# Mutational analysis of a minibinder against a SET domain-containing protein

The surface covered by the binder lay on a SET domain-containing protein from Gammaproteobacteria. It ran from an exposed loop tryptophan, along a largely nonpolar strand, to a short helix carrying charged residues, and took in a neighbouring helical patch with a glutamate, a leucine and a threonine. The binder was a helical protein of 94 residues. All structures and outcomes described here were computed, and none was tested experimentally.

Target sequence: MLLVAHYVDRSPIEGLGLYCARDLRAGEPVYRYDWRFVMVMSDAEVRALPEPMRESVLRYSFRGRGEARLTGAMYYCADDSRYMNHADQPSTLWIAERNEYVAARDLPAGSELTCDYRDFCEPEDCEFELR

Starting binder sequence: SKKEEVKEEIKDFTDDQLGQFEVDIQRHVQNVRPELMPIFMELNKDFLREAKAAREAGKSAEDLKEILKDHLAKLIVTLHTEKDTQKFLARARQ

Each trial was compared with the parent sequence, meaning the best design up to that point. Mutations always refer to the binder.

## Helix 2 and the target strand

Trial 1 introduced V23L/M41N/R55K, and predicted engagement with the target faded sharply. In the parent, binder V23 sat in the middle of the site against target V40, M41, S42 and A73. Binder M41 only grazed target Y33 and W35, while binder R55 formed a salt bridge with target E67. The variant could not be placed reliably on the target. Leucine may have been too long for the central position, but the three mutations were not separated.

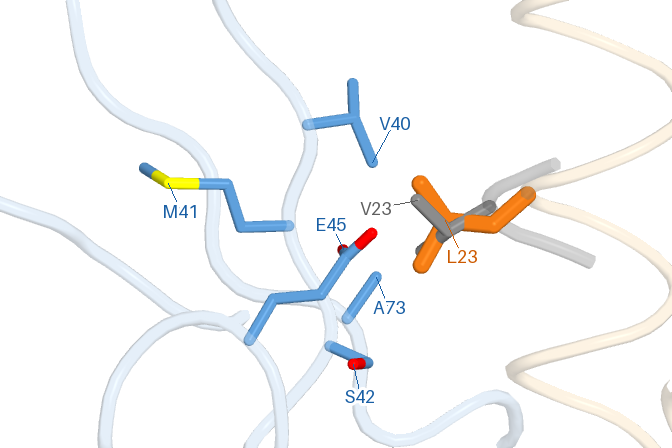
V23L beside target V40, M41, S42 and A73, with the old side chain in gray, the new one in orange and target residues in blue. Each close-up shows one of several predicted models, with close polar atoms joined by dashes; the text counts only contacts that most of the models share.

In trial 2, V23Y/Q26V was predicted to make the design bind far worse. Again no dependable complex emerged. Tyrosine would demand much more room than binder V23 had occupied, and valine would shorten the reach of binder Q26, which had rested on target V40. Either could have contributed.

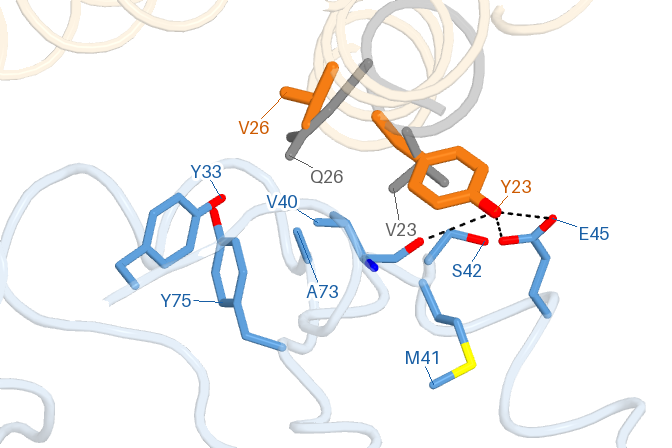
V23Y/Q26V with target V40, M41, S42, A73 and Y75.

Trial 3 tested V23A alone, and predicted affinity was greatly lowered. Its binding mode was also uncertain, but this time the loss could be assigned to one position. Alanine lacks the branching methyl groups with which valine had met target V40, M41, S42 and A73. Together with the leucine and tyrosine variants, this suggested a closely fitted site suited to a small, branched hydrophobic residue.

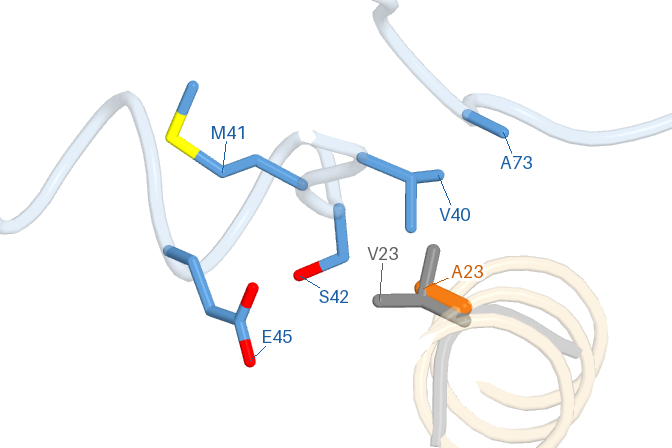
V23A, overlaid on the parent's pose, with target V40, M41, S42 and A73.

Q20T/E22D/F47L, in trial 4, was neutral for predicted binding. Binder Q20 had hydrogen-bonded to target S42 and E45, whereas the shorter threonine only brushed target S42 and A44. Aspartate at position 22 kept the contact with target T71. Binder F47 had packed against target L70, which leucine scarcely reached. These thinner contacts carried no evident cost, and the parent was retained.

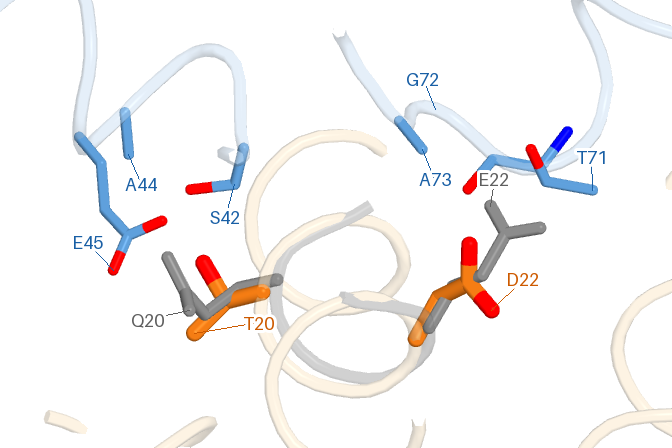
Q20T/E22D with target S42, A44, E45 and T71.

## The loop before helix 2 and the flanks of the site

The binder bearing T14N, in trial 5, outperformed the parent sequence in predicted binding. Neither threonine nor asparagine at this loop position made a persistent contact with the target, so contacts did not explain the gain. An effect on the start of helix 2 was conceivable, since asparagine can cap a helix, although threonine can too. T14N was carried forward.

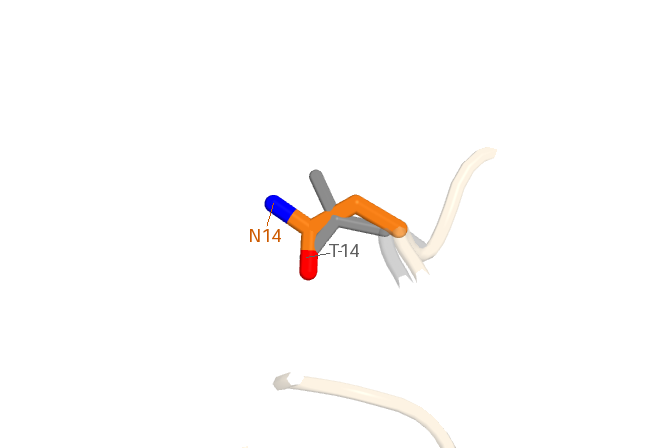
T14N, with no target residue near enough to be drawn.

For Q26W/M41F/N44F, in trial 6, the computed binding verdict was a decline. Each aromatic residue added contact: binder W26 reached target Y75 as well as V40, binder F41 settled against target Y33 and W35, and binder F44 met target T71. However, binder Q30 lost a hydrogen bond that it had made in the parent to the backbone of target V38. The added bulk may have disturbed the seating of the helices.

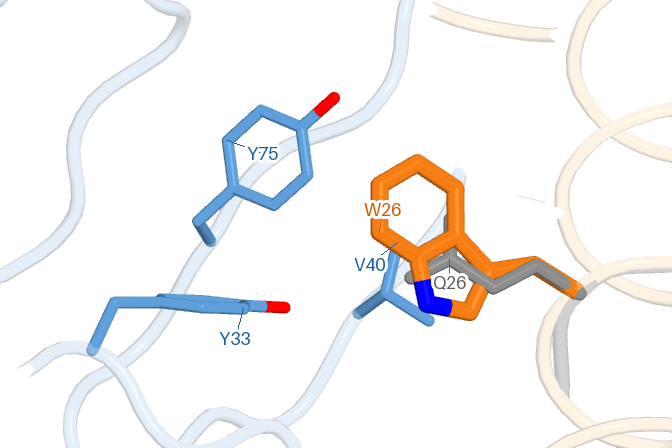
Q26W with target Y33, V40 and Y75.

With Q20M/F21L/E22Y, in trial 7, engagement with the target was predicted to intensify. Binder E22 had packed against target T71 and hydrogen-bonded to it. Tyrosine gave up that bond but extended the packing to target A73, and a ring plausibly suited these small side chains. Methionine at position 20 stayed against target E45 without glutamine's hydrogen bonds, and position 21 remained out of contact. Binder Q30 lost its bonds to the target backbone, while binder D16 no longer lay close to the like charge of target D43. All three mutations entered the parent, with none individually credited.

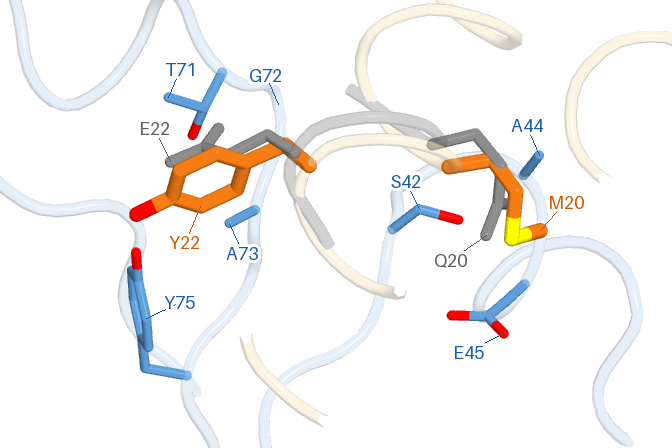
E22Y and Q20M with target S42, E45, T71 and A73.

In trial 8, Y22T/Q30Y made the design bind worse in the prediction. Threonine at position 22 still touched target T71 but no longer covered A73. Tyrosine at position 30 kept the packing on target W35 and added R36. The result was consistent with a benefit from the ring at position 22, although a cost from the bulkier residue at position 30 could not be excluded.

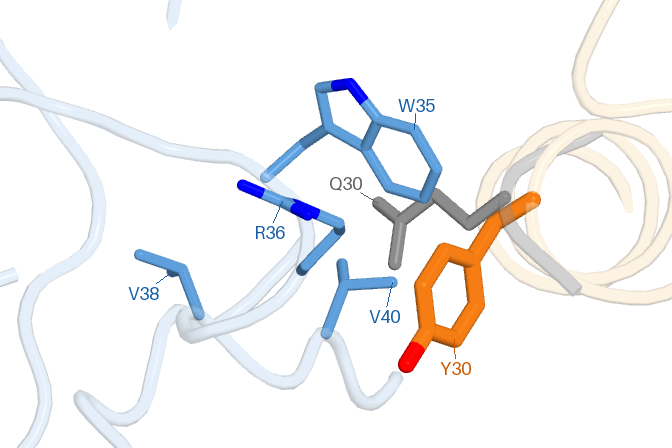
Q30Y with target W35, R36, V38 and V40.

## Around target V40 and E45

Trial 9 combined Y22F/R27Y/R91L, and predicted affinity was lowered relative to the parent. Phenylalanine preserved the packing of binder Y22 on target T71 and A73. The larger change was at target E45, which lost its salt bridges with binder R27 and R91 and its contact with binder M20. Tyrosine at position 27 also lacked arginine's hydrogen bond to the backbone of target V40. New bonds from binder Q26 to target Y75 and from binder Q30 to the target V38 backbone did not compensate. Removing the positive partners of E45 was the likeliest cause.

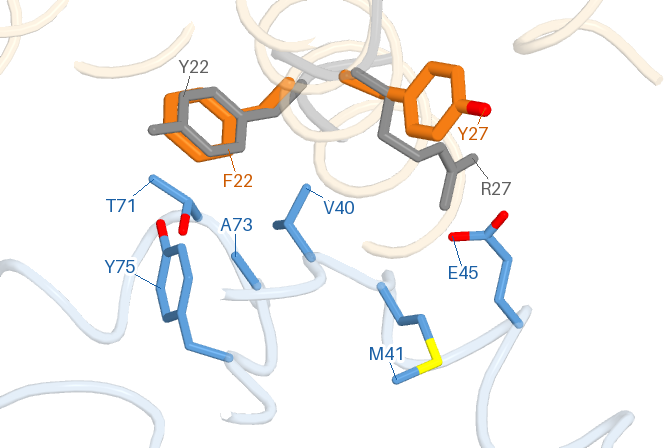
Y22F/R27Y with target V40, E45, T71 and A73.

R27K, in trial 10, was predicted to be neutral for binding and was not adopted. Lysine kept the salt bridge with target E45 and the packing on target V40, but not the backbone hydrogen bond. Binder M20 shifted from target E45 to A44. Positive charge at position 27 therefore appeared to matter more than arginine's particular bonding geometry.

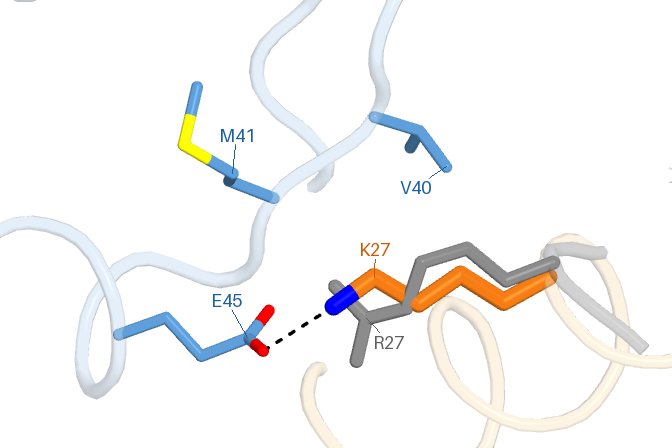
R27K with target V40, M41 and E45.

The binder bearing R27A/F47H/L68V, in trial 11, fell far short of the parent in predicted binding. No trustworthy arrangement of the complex was obtained. Alanine removed the charge that had paired with target E45, histidine made the residue facing target L70 more polar, and valine shortened binder L68, which had touched target T71. Their separate costs were unresolved.

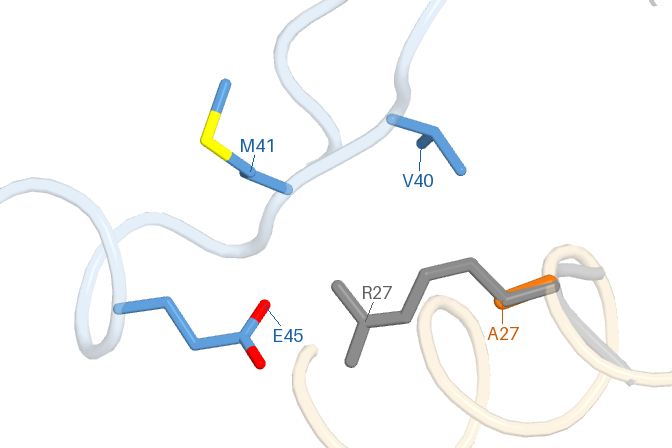
R27A, overlaid on the parent's pose, with target V40, M41 and E45.

For Y22W/Q26R/A51G, in trial 12, predicted binding held steady. Tryptophan covered target T71 and A73 and also reached Y75. Arginine at position 26 remained on target V40 and hydrogen-bonded to target Y33, and binder Q30 regained its bond to the target W35 backbone. Conversely, glycine at position 51 hardly met target E67, binder K52 lost contact with that residue, and binder R27 no longer packed on target V40. Gains and losses may have cancelled, and the parent was kept.

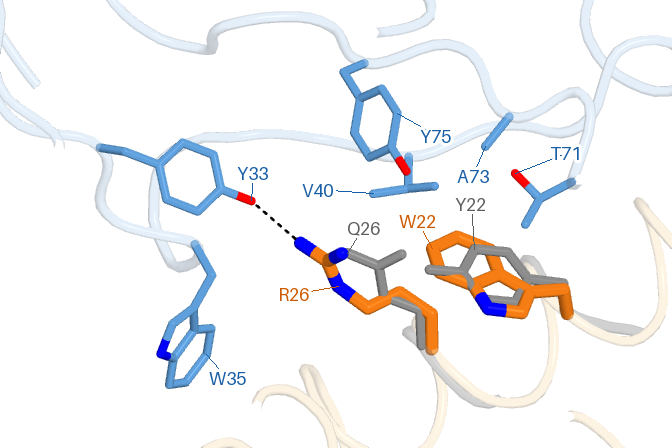
Y22W/Q26R with target Y33, V40, T71, A73 and Y75.

Trial 13 introduced M20Q/I25Q, and predicted engagement with the target strengthened. The return to glutamine at position 20 restored hydrogen bonds to target S42 and E45, which methionine could not form. Position 25 had no lasting target contact before or after. Binder Q26 gained a hydrogen bond to target Y75 and binder Q30 one to the target W35 backbone, although binder D16 again approached target D43 and binder R27 lost its packing on target V40. The richer polar network was a plausible explanation, but the earlier tolerance of threonine at position 20 left room for a contribution from I25Q. Both mutations were carried forward.

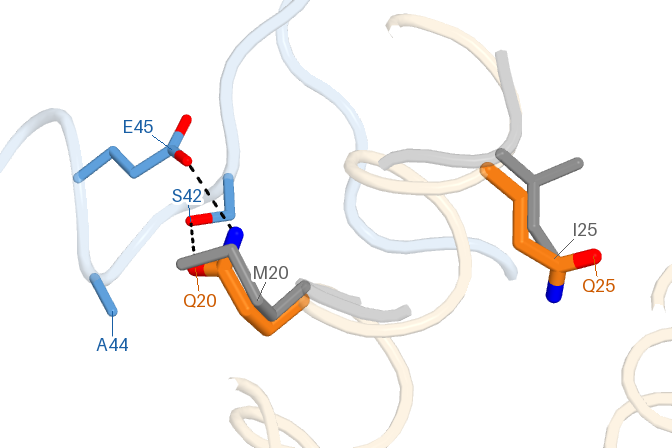
M20Q/I25Q with target S42, A44 and E45.

## Target E67, L70 and the rim of the interface

In trial 14, M41A/A51P was predicted to weaken binding. Alanine removed the light contact between binder M41 and target W35, and binder Q30 lost its bond to the backbone of that tryptophan. Proline at position 51 touched target L70 in addition to E67. It cannot donate a backbone hydrogen bond, however, and may have distorted helix 3.

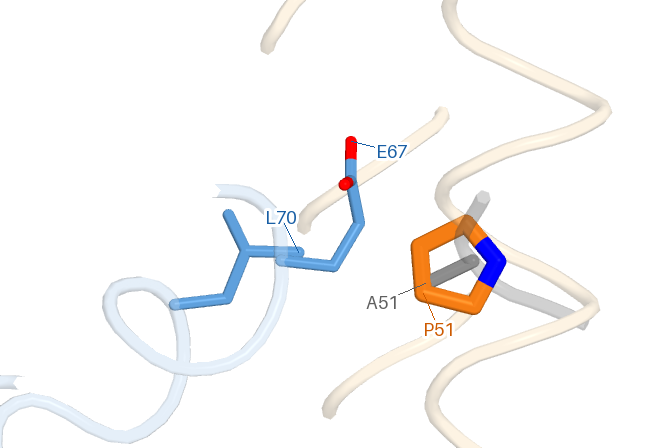
A51P with target E67 and L70.

Trial 15 paired D24P/F47H, and predicted affinity dropped steeply. Proline removed the potentially repulsive approach of binder D24 to target E45, but placed a helix-disrupting residue next to binder V23. Binder Q20 lost its hydrogen bonds to target S42 and E45 and moved against A44. Histidine at position 47 did not maintain the contact with target L70, which binder L68 now touched. Both histidine-containing variants thus fared poorly, though neither isolated that mutation.

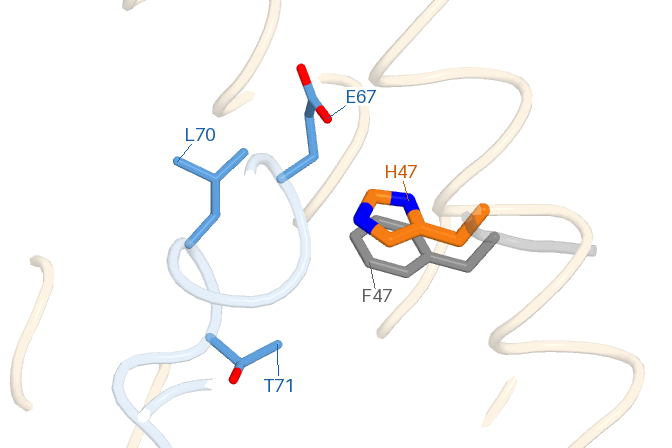
F47H with target E67, L70 and T71.

D16E/G19S, in trial 16, had no appreciable effect on predicted binding. Glutamate preserved the salt bridge with target R47 and avoided the close approach that binder D16 had made to target D43. Binder G19 had only skimmed target S42 and T71, whereas serine packed on target G72, and binder Q20 lost its packing on target E45. Relief of the like-charge pairing brought no net benefit in this combination, so the parent stood.

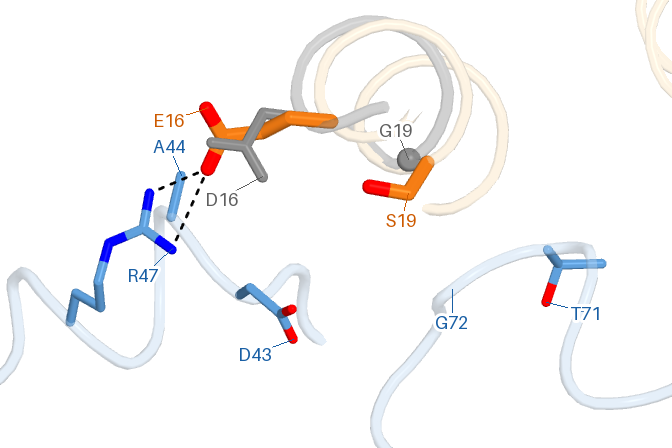
G19S/D16E with target D43, R47, T71 and G72.

The binder bearing Q26V/R55N, in trial 17, was predicted to underperform the parent. Valine stayed against target V40 but could not reproduce the hydrogen bond from binder Q26 to target Y75. Asparagine at position 55 replaced the salt bridge to target E67 with a neutral hydrogen bond. Both contacts persisted in a reduced form, and either change could have accounted for the decline.

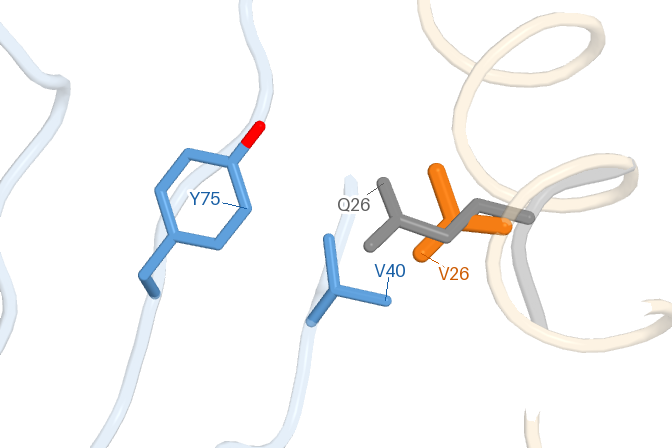
Q26V with target V40 and Y75.

For Q30R/P34L/A51E, in trial 18, the computed verdict was much weaker binding. Arginine at position 30 kept glutamine's contacts with target W35 and added a bond to the target V38 backbone, and leucine at position 34 packed on W35 as proline had. Glutamate at position 51, however, left target E67 for L70. Binder K52 lost contact with target E67, binder L48 with target A68, and binder Q26 its bond to target Y75. Repulsion between binder E51 and target E67 may have displaced helix 3, although the other mutations could also have contributed.

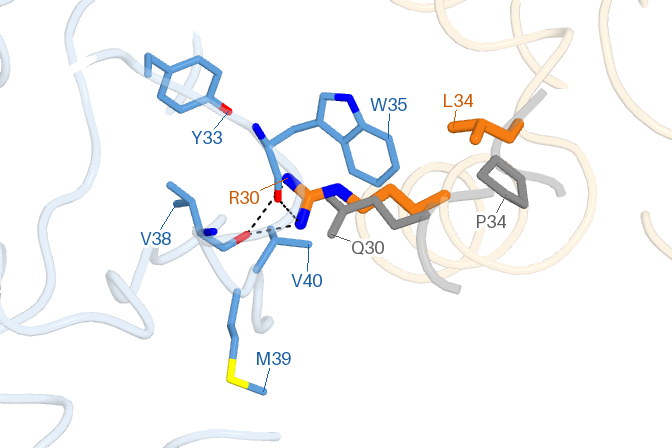
Q30R/P34L with target Y33, W35, V38 and V40.

## The resulting design and the preferences of the site

The best design came from trial 13 and differed from the start by T14N/F21L/E22Y/I25Q. It was predicted to bind far better than the starting design, with a confidently modelled interface. Of the altered residues, only binder Y22 made a steady target contact.

Final binder sequence: SKKEEVKEEIKDFNDDQLGQLYVDQQRHVQNVRPELMPIFMELNKDFLREAKAAREAGKSAEDLKEILKDHLAKLIVTLHTEKDTQKFLARARQ

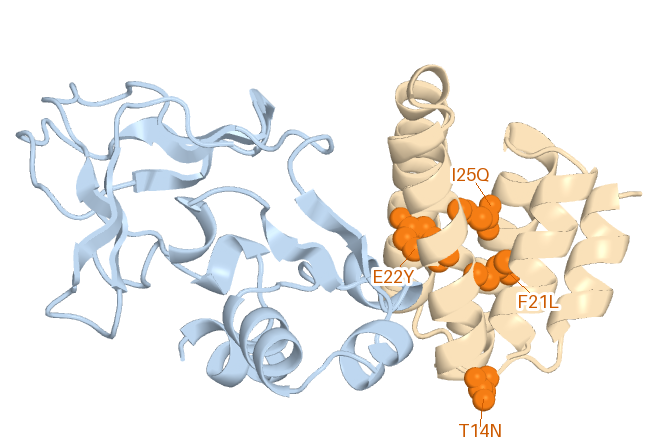
The final complex, with the target in pale blue, the binder in pale orange and side chains that differ from the start as orange spheres.

The predictions favored an interface centred on binder helix 2. The clearest requirement was valine at position 23, fitted against target V40, M41, S42 and A73. Target E45 was best served by a positive residue at binder position 27, either arginine or lysine, with binder R91 as a further partner. The better designs also had an aromatic ring at position 22 over target T71 and A73, and the best had glutamines at positions 20, 26 and 30 to bond with target S42 and E45, Y75, and the W35 backbone, respectively. On helix 3, the predictions favored a hydrophobic residue at position 47 facing target L70, and a small residue at 51 and arginine at 55 beside target E67. Most of these preferences were inferred from combined mutations.

The predictions argued against resizing binder V23, stripping positive charge from around target E45, placing an acid next to target E67, introducing proline at helical positions 24 or 51, and putting histidine at position 47. They also gave no support to loading positions 26, 41 and 44 together with aromatic residues simply to add contact.